# Editing a minibinder against AdaA

The surface of AdaA covered by this binder was a patch of helices and connecting loops, where arginines and histidines stood among small hydrophobic and polar side chains. AdaA is a bifunctional bacterial protein, both a transcriptional activator and a DNA repair enzyme.

Target sequence: MSRTVEETNRRMLRARDAMDRAYAQPLDVPALARIAHVSPAHFARTFRATFGETPHRYLQRRRVERAMFLLRETDRSVTDICYEVGFGSTGTFSRTFRDIVGRSPRTYRKETAAVNVPTCFTKAWTRPTG

Starting binder: MLSKKEIKKIRKFTKKFVKKALKKGKVSMDDYLKAIYDFAEENGIDSAEAVDAGSMLYIEFVAEFSQ

A model of the two together, with the target as the first chain:
């Protein structure tokens, strides 16, 4: 792997780390592009070339992963979880969740509640910080 | 997989959306996602593919038109 490709990969990893820390915030392309040393117009293509998915898809996966955790670990409403993980509407949240997980947030909660019961198993999980 | 005609429709829609959003000073990916989902349904375009292509174009247009 060339030094230029290694350098691009390293900078893009730092940009993705920033996305991980701020997954509930709107995607800040100018800031991420600065971290990655690419123009804002090229950021999405460079990200996809590096990681195999668009920055938007990556962000949605992170948000949905956090939502799955909250659906399992809390009794909070689907609506409250939607806004906590950074979606601006329940309609978009439900469609994105279904696209990624294969079922609605409500159905997911019902199905995992039927399978996962140990209290110490749930206590072993810490909340994601980013 | 999106046809060339479908990509052209998404590009036109997205460009118009971004120009309007920047004029209003209210740039929001979530607003765009609601709009592109609706657009895809109205036009018989696969929603997941429309969102993938559209979100990339949205990012690129916001960057280009904000200069």
């Amino acid at each position: 792997m060339s030094r230029t490709v290694e350098e691009t990969n390293r900078r893009m990893l730092r940009a993705r780390d920033a996305m991980d820390r701020a997954y509930a915030q709107p995607l800040d392309v100018p800031a991420l592009a600065r971290i990655a040393h690419v123009s804002p117009a090229h950021f999405a293509r460079t990200f996809r070339a590096t990681f195999g998915e668009t920055p938007h898809r990556y962000l949605q996966r992170r948000r949905v992963e956090r939502a799955m955790f909250l659906l399992r670990e809390t009794d909070r409403s689907v609506t409250d979880i939607c806004y906590e993980v950074g979606f601006g509407s329940t309609g978009t949240f439900s469609r994105t969740f279904r696209d990624i997980v294969g079922r609605s947030p409500r159905t997911y909660r019902k199905e995992t509640a039927a399978v996962n019961v140990p209290t110490c198993f749930t206590k072993a999980w810490t909340r994601p910080t980013g | 997989m999106l046809s060339k005609k479908e990509i052209k429709k998404i590009r036109k829609f997205t460009k118009k959306f971004v120009k309007k959003a920047l004029k209003k000073g209210k740039v929001s990916m979530d607003d765009y996602l609601k709009a592109i989902y609706d657009f895809a349904e109205e036009n018989g375009i696969d929603s997941a593919e429309a969102v993938d292509a559209g979100s990339m174009l949205y990012i690129e247009f916001v960057a280009e038109f904000s200069q």

The 67-residue minibinder met this surface with its second and third helices. Each mutant was built on the best design so far, called the baseline, and compared with it. Nothing was measured experimentally: all structures and binding effects were computed.

## E60Y

The E60Y mutant was predicted to bind less tightly than the starting design. The glutamate, on helix 3, had formed a salt bridge with the target's R45, and with tyrosine there the binder could not be placed reliably. The charge pair may have mattered in this early background. The edit was dropped.

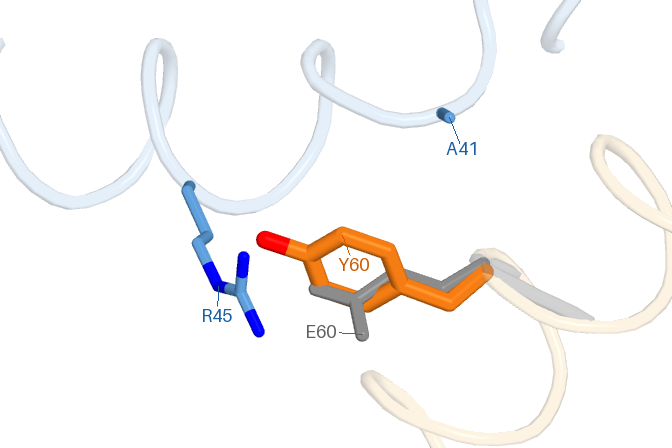
E60Y overlaid on the earlier pose near target A41 and R45, with the old side chain gray, the new one orange and target residues blue. Throughout, dashed lines are the polar contacts of just the one model drawn; a bond that most other predictions lack is treated as absent in the text.

## K34E

Placed in the baseline, K34E shifted predicted binding strongly for the better. The helix 2 lysine had only grazed the target's S89 and T92, whereas glutamate hydrogen-bonded to S89. Trading a positive charge for a negative one probably also suited this arginine-rich surface. This mutant became the baseline.

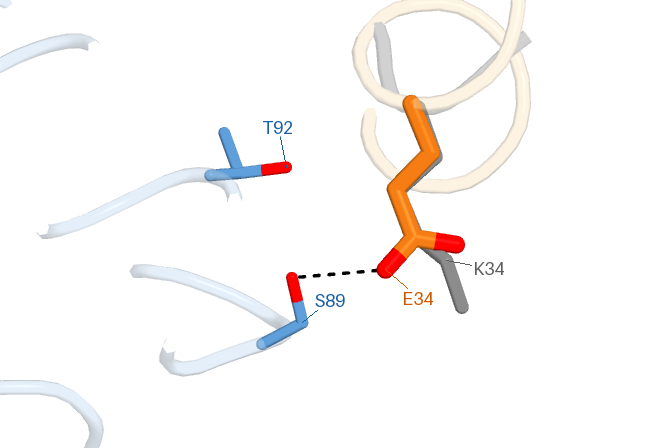
K34E beside target S89 and T92.

## M29V/E41Y/S47P/E60K

M29V/E41Y/S47P/E60K was computed to disfavor complex formation heavily, and no trustworthy bound structure emerged. The edits removed a methionine that had rested against the target's H56 and the glutamates paired with its R95 and R45, while putting proline into helix 3. Any of these could have hurt, and none was kept.

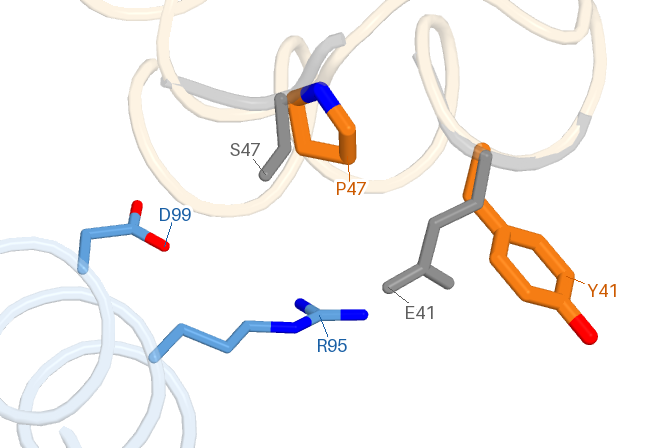
E41Y and S47P overlaid on the earlier pose, with target R95 and D99.

## S55D

The S55D mutant bound more tightly than the baseline in the prediction. Serine, on helix 3, had simply leaned on the target's H56. Aspartate hydrogen-bonded to that histidine and also reached target T54, which plausibly explained the gain. Elsewhere, binder D30 traded target G88 for a salt bridge with R63, and binder E34 lost its bond to S89. S55D was carried forward.

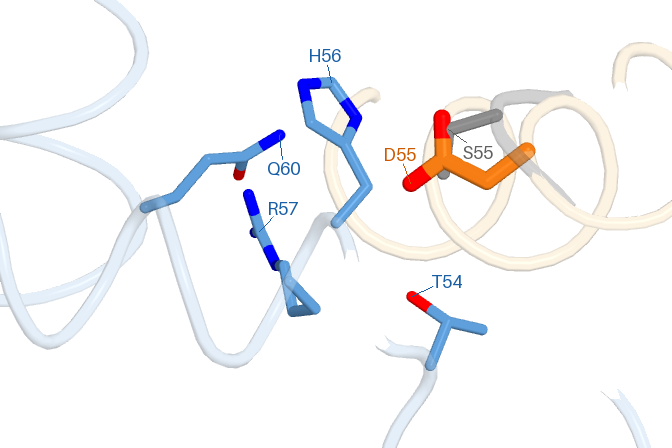
S55D among target T54, H56, R57 and Q60.

## D30E/A48D/D55F

Together, D30E/A48D/D55F shifted modelled binding unfavorably. The binder's E30 lost the bridge to target R63, and its D48 sat near the like-charged target D99. Phenylalanine at 55 spread onto the target's L27, V29 and P55 but gave up the hydrogen bond to H56, and the binder moved. The added nonpolar contact apparently did not cover these costs, so the baseline stood.

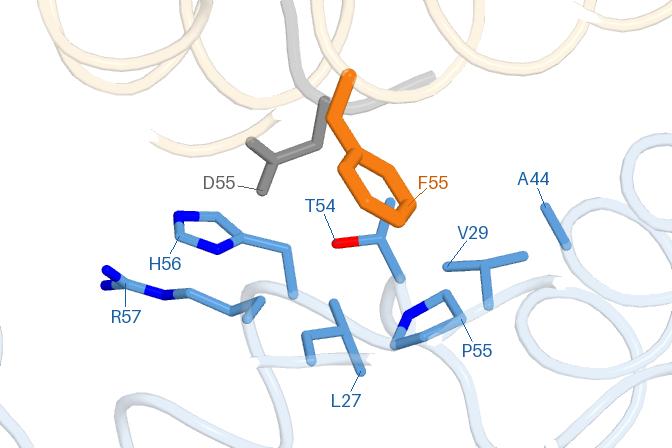
D55F with target residues including L27, V29, T54, P55 and H56.

## D38E

D38E was predicted to disfavor complex formation. The helix 2 aspartate had made a salt bridge with the target's R95, which glutamate hardly touched, although binder Y37 gained a backbone hydrogen bond to that arginine. Since the charge was unchanged, the extra methylene probably put the carboxylate out of position. Aspartate stayed.

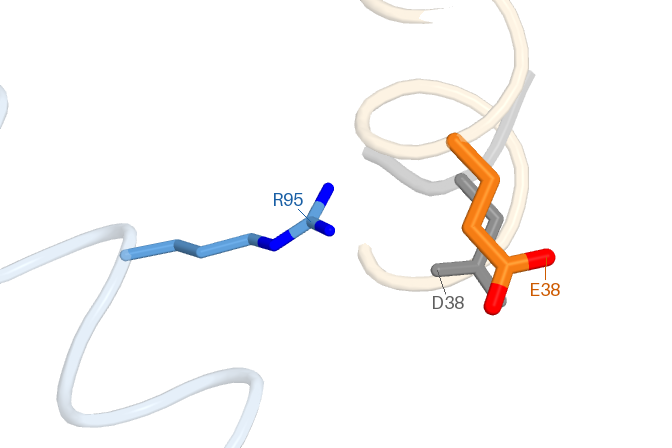
D38E next to target R95.

## M29F/A48V/E60Y

The M29F/A48V/E60Y mutant was expected to bind more tightly than the baseline. Phenylalanine kept contact with the target's H56 but not L27, and the bulkier valine settled against target D99. Tyrosine gave up the bridge to target R45 and only brushed A41, while binder D52 gained a bridge to target R57.

E60Y had been unfavorable alone, so its companions or the newer background may have compensated. All three edits entered the baseline.

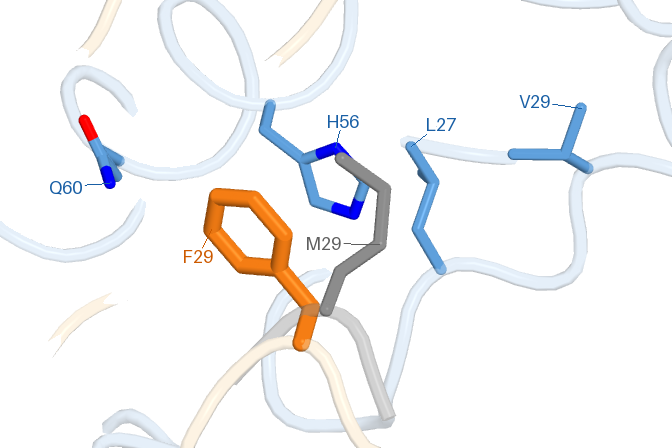
M29F near target L27, V29, H56 and Q60.

## D38S/E41N/V51A/Y60L

Adding D38S/E41N/V51A/Y60L made computed binding much worse. Leucine lay against the target's A41 and R45, but the other new side chains found no lasting partner. The salt bridges from binder D38 and E41 to target R95 disappeared, a plausible cause that this combination could not isolate. The set was discarded.

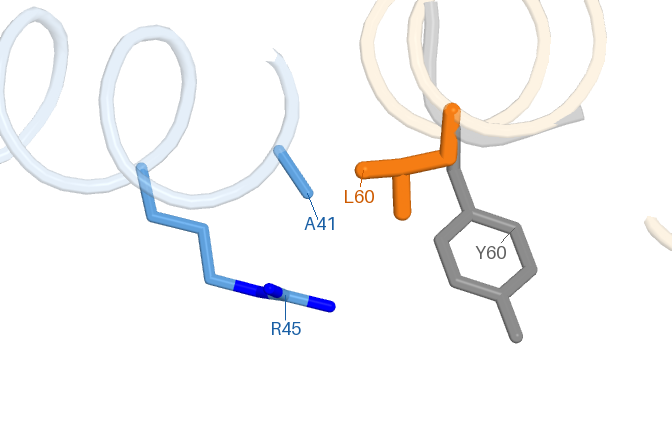
Y60L beside target A41 and R45.

## D30N

D30N left predicted complex formation essentially unaffected. Asparagine, on helix 2, stayed against the target's G88 and added a hydrogen bond to the backbone of G86, while binder L33 picked up target F87. These extra contacts brought no clear benefit, and the baseline was unchanged.

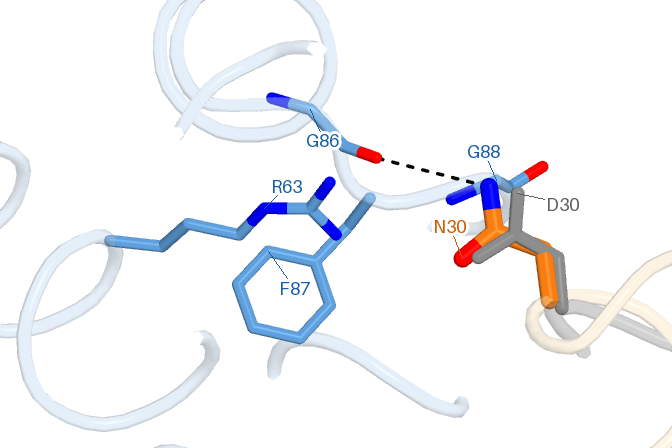
D30N with target R63, G86, F87 and G88.

## Y37F/E41Q/D52S/D55A

The Y37F/E41Q/D52S/D55A mutant was predicted to bind far less tightly, and its placement was uncertain. The original side chains had hydrogen-bonded to the target's T96, D99, T54 and H56 and paired with its R95 and R57. Stripping a hydroxyl and three carboxylates likely undermined both interface helices. The baseline was retained.

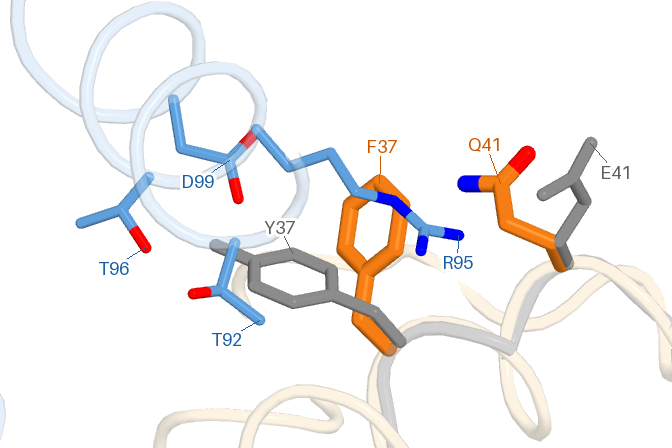
Y37F and E41Q overlaid on the earlier pose, with target T92, R95, T96 and D99.

## F29M/L33R/V51I/M56L

In the baseline, F29M/L33R/V51I/M56L shifted modelled binding sharply for the worse, leaving no dependable structure. Binder L33 had rested on target T92, and binder M56 had nestled among target A44, R45, R48 and T54. A positive charge at the first site or branching at the second may have fitted poorly. None of the edits was kept.

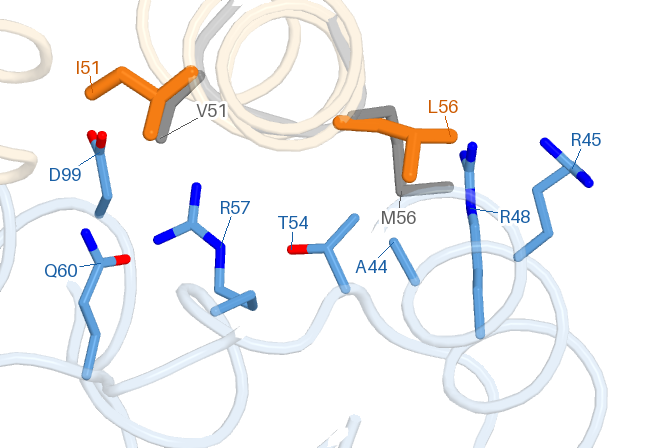
M56L and V51I overlaid on the earlier pose, with target residues including A44, R45, R48, T54 and R57.

## F17Y/D30N/Y60W/S66T

F17Y/D30N/Y60W/S66T was computed to favor complex formation. Tryptophan lay against the target's A41 and H42, where tyrosine had scarcely reached A41, and asparagine again bonded to the target's G86 backbone. Binder positions 17 and 66 had no stable contact with the target before or after.

Because D30N alone had been neutral, the larger ring was a reasonable suspect for the gain, though it was never tested separately. All four edits were carried forward.

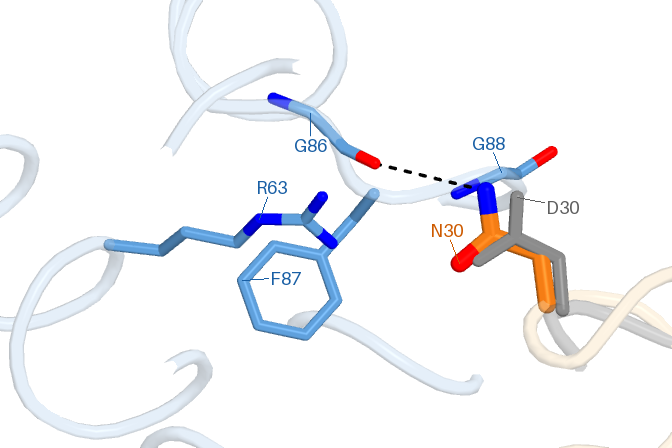
D30N alongside target R63, G86, F87 and G88.

## L33Y/D38Q/M56L/A63I

The L33Y/D38Q/M56L/A63I mutant had a much lower predicted affinity and no convincing bound arrangement. It neutralized a partner of target R95 and again replaced binder M56. It also enlarged binder L33, which had met target F87 and T92, and binder A63, which had met target P40 and A41, so crowding may have contributed. The baseline held.

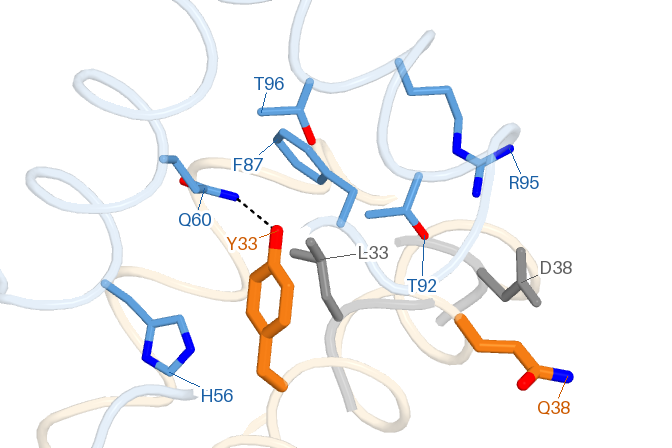
L33Y and D38Q with target residues including F87, T92, R95 and T96.

## Y37K

On its own, Y37K shifted predicted binding very unfavorably, and the complex could not be modelled with confidence. The helix 2 tyrosine had lain along the target's R95 and hydrogen-bonded to T96 and D99. Lysine presumably could replace neither ring nor hydroxyl, and it would bring positive charge near the arginine. Tyrosine stayed.

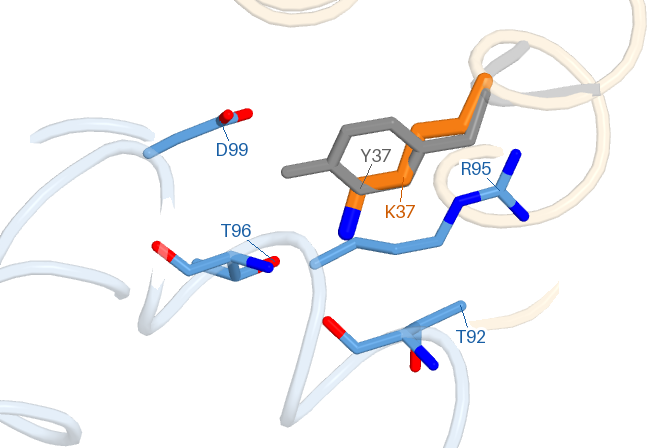
Y37K overlaid on the earlier pose, with target T92, R95, T96 and D99.

## E64R

E64R made little difference to computed complex formation. Neither side chain at this helix 3 position engaged the target consistently, which may be why a charge reversal was tolerated, even though binder W60 lost touch with target H42. The edit was not adopted.

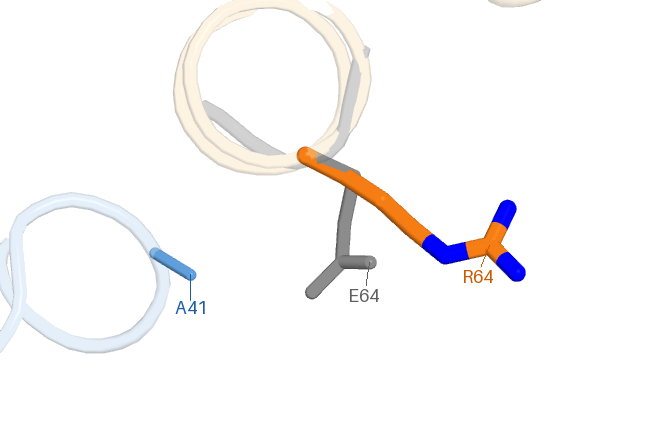
E64R shown with target A41.

## D52F

The D52F mutant was modelled as binding far less tightly. Phenylalanine, on helix 3, kept contact with the target's T54 and reached R48, but the salt bridge to R57 was gone, and binder I59 slipped off target P55. The ring was apparently a poor substitute for the charge pair, and aspartate remained.

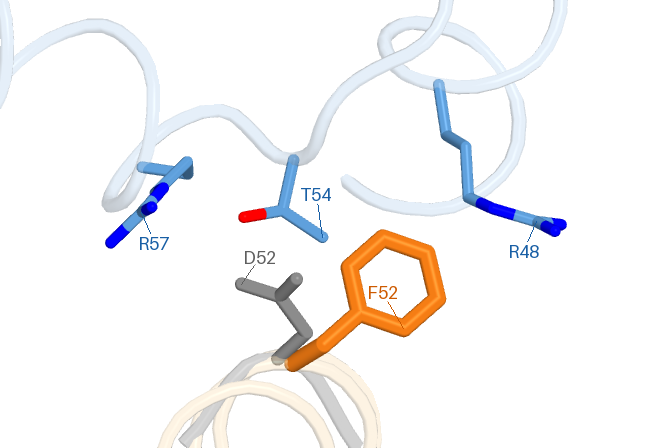
D52F among target R48, T54 and R57.

## M56T

Introducing M56T caused a large drop in predicted binding. Methionine had stretched from helix 3 across the target's A44, R45, R48 and T54, whereas threonine reached only A44. Binder D52 also lost contact with T54. The short, branched side chain probably left the site underfilled, and the edit was dropped.

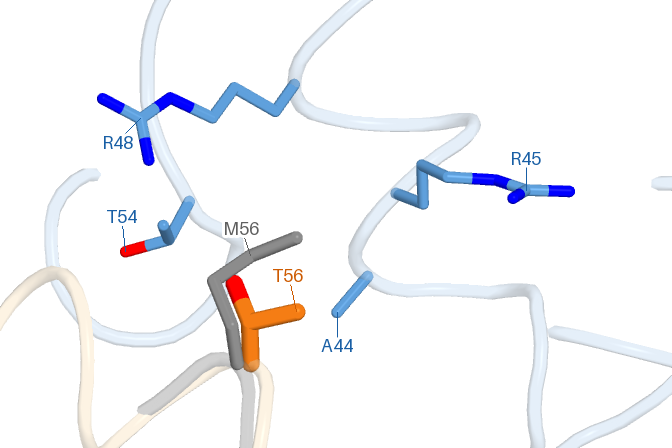
M56T with target A44, R45, R48 and T54.

## E34R/E41L/I59M

E34R/E41L/I59M was expected to disfavor complex formation strongly, and it gave no reliable pose. It restored positive charge at binder position 34, removed a bridge to target R95, and replaced an isoleucine seated among target V29, A44, P55 and H56. The charge changes looked ill-suited to this surface, but their share was unknown. The baseline stood.

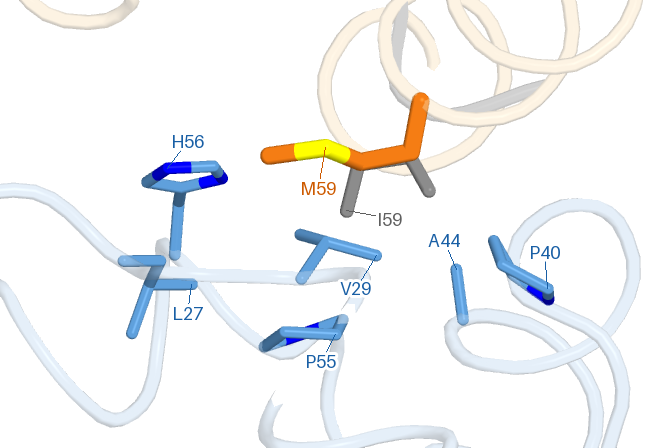
I59M overlaid on the earlier pose, with target residues including V29, A44, P55 and H56.

## N30Q/E41K/S47A/I59V

The N30Q/E41K/S47A/I59V mutant was predicted to bind much more weakly, with its position on the target unresolved. Lysine replaced an acid facing target R95, inviting repulsion, and alanine removed the hydroxyl bonded to target D99. The other edits lengthened the amide beside target G86 and trimmed the isoleucine beside target V29. Their effects could not be separated, and none was kept.

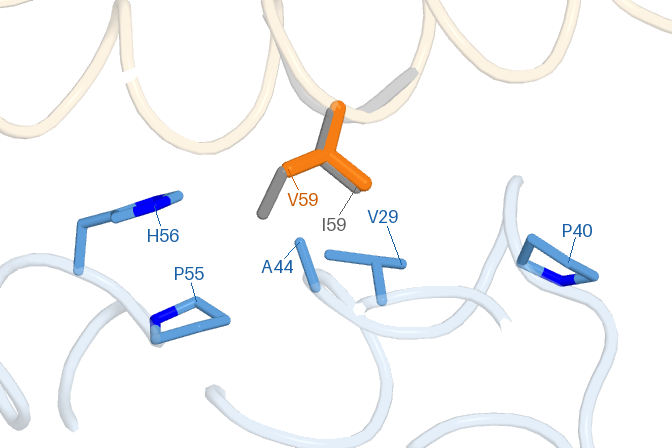
I59V overlaid on the earlier pose, with target V29, P40, A44, P55 and H56.

## What this target wants from a binder

The best design was the one produced by F17Y/D30N/Y60W/S66T. Relative to the start it carried F17Y/M29F/D30N/K34E/A48V/S55D/E60W/S66T, and it was predicted to bind far better, with a confidently modelled interface.

Final binder: MLSKKEIKKIRKFTKKYVKKALKKGKVSFNDYLEAIYDFAEENGIDSVEAVDAGDMLYIWFVAEFTQ

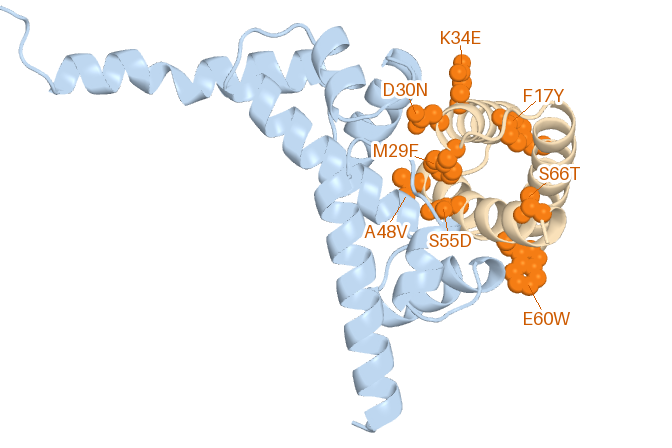
The final complex, with the target pale blue, the binder pale orange and side chains that differ from the start as orange spheres.

On the binder's helix 2, the predictions favored tyrosine at 37, spanning target R95, T96 and D99, and aspartate over glutamate at 38 to pair with R95. They strongly preferred glutamate to lysine at 34. Binder E41 also paired with R95, and every mutant replacing it fared far worse, though it was never changed alone.

On helix 3, they favored aspartates at 52 and 55, the first bridging to target R57 and the second hydrogen-bonding around target T54 and H56, together with a long, flexible methionine at 56. The binder's F29, L33, V48, I59, W60 and A63 supplied further nonpolar contact, but support for those choices came only from combined edits.

The predictions argued against lysine at binder positions 34 and 37, a short side chain at 56, and trading well-placed acids for aromatic rings at 52 and possibly 55. Overall, they favored a binder that met AdaA's arginines with acids of suitable reach and filled the spaces between them with close-fitting hydrophobic side chains.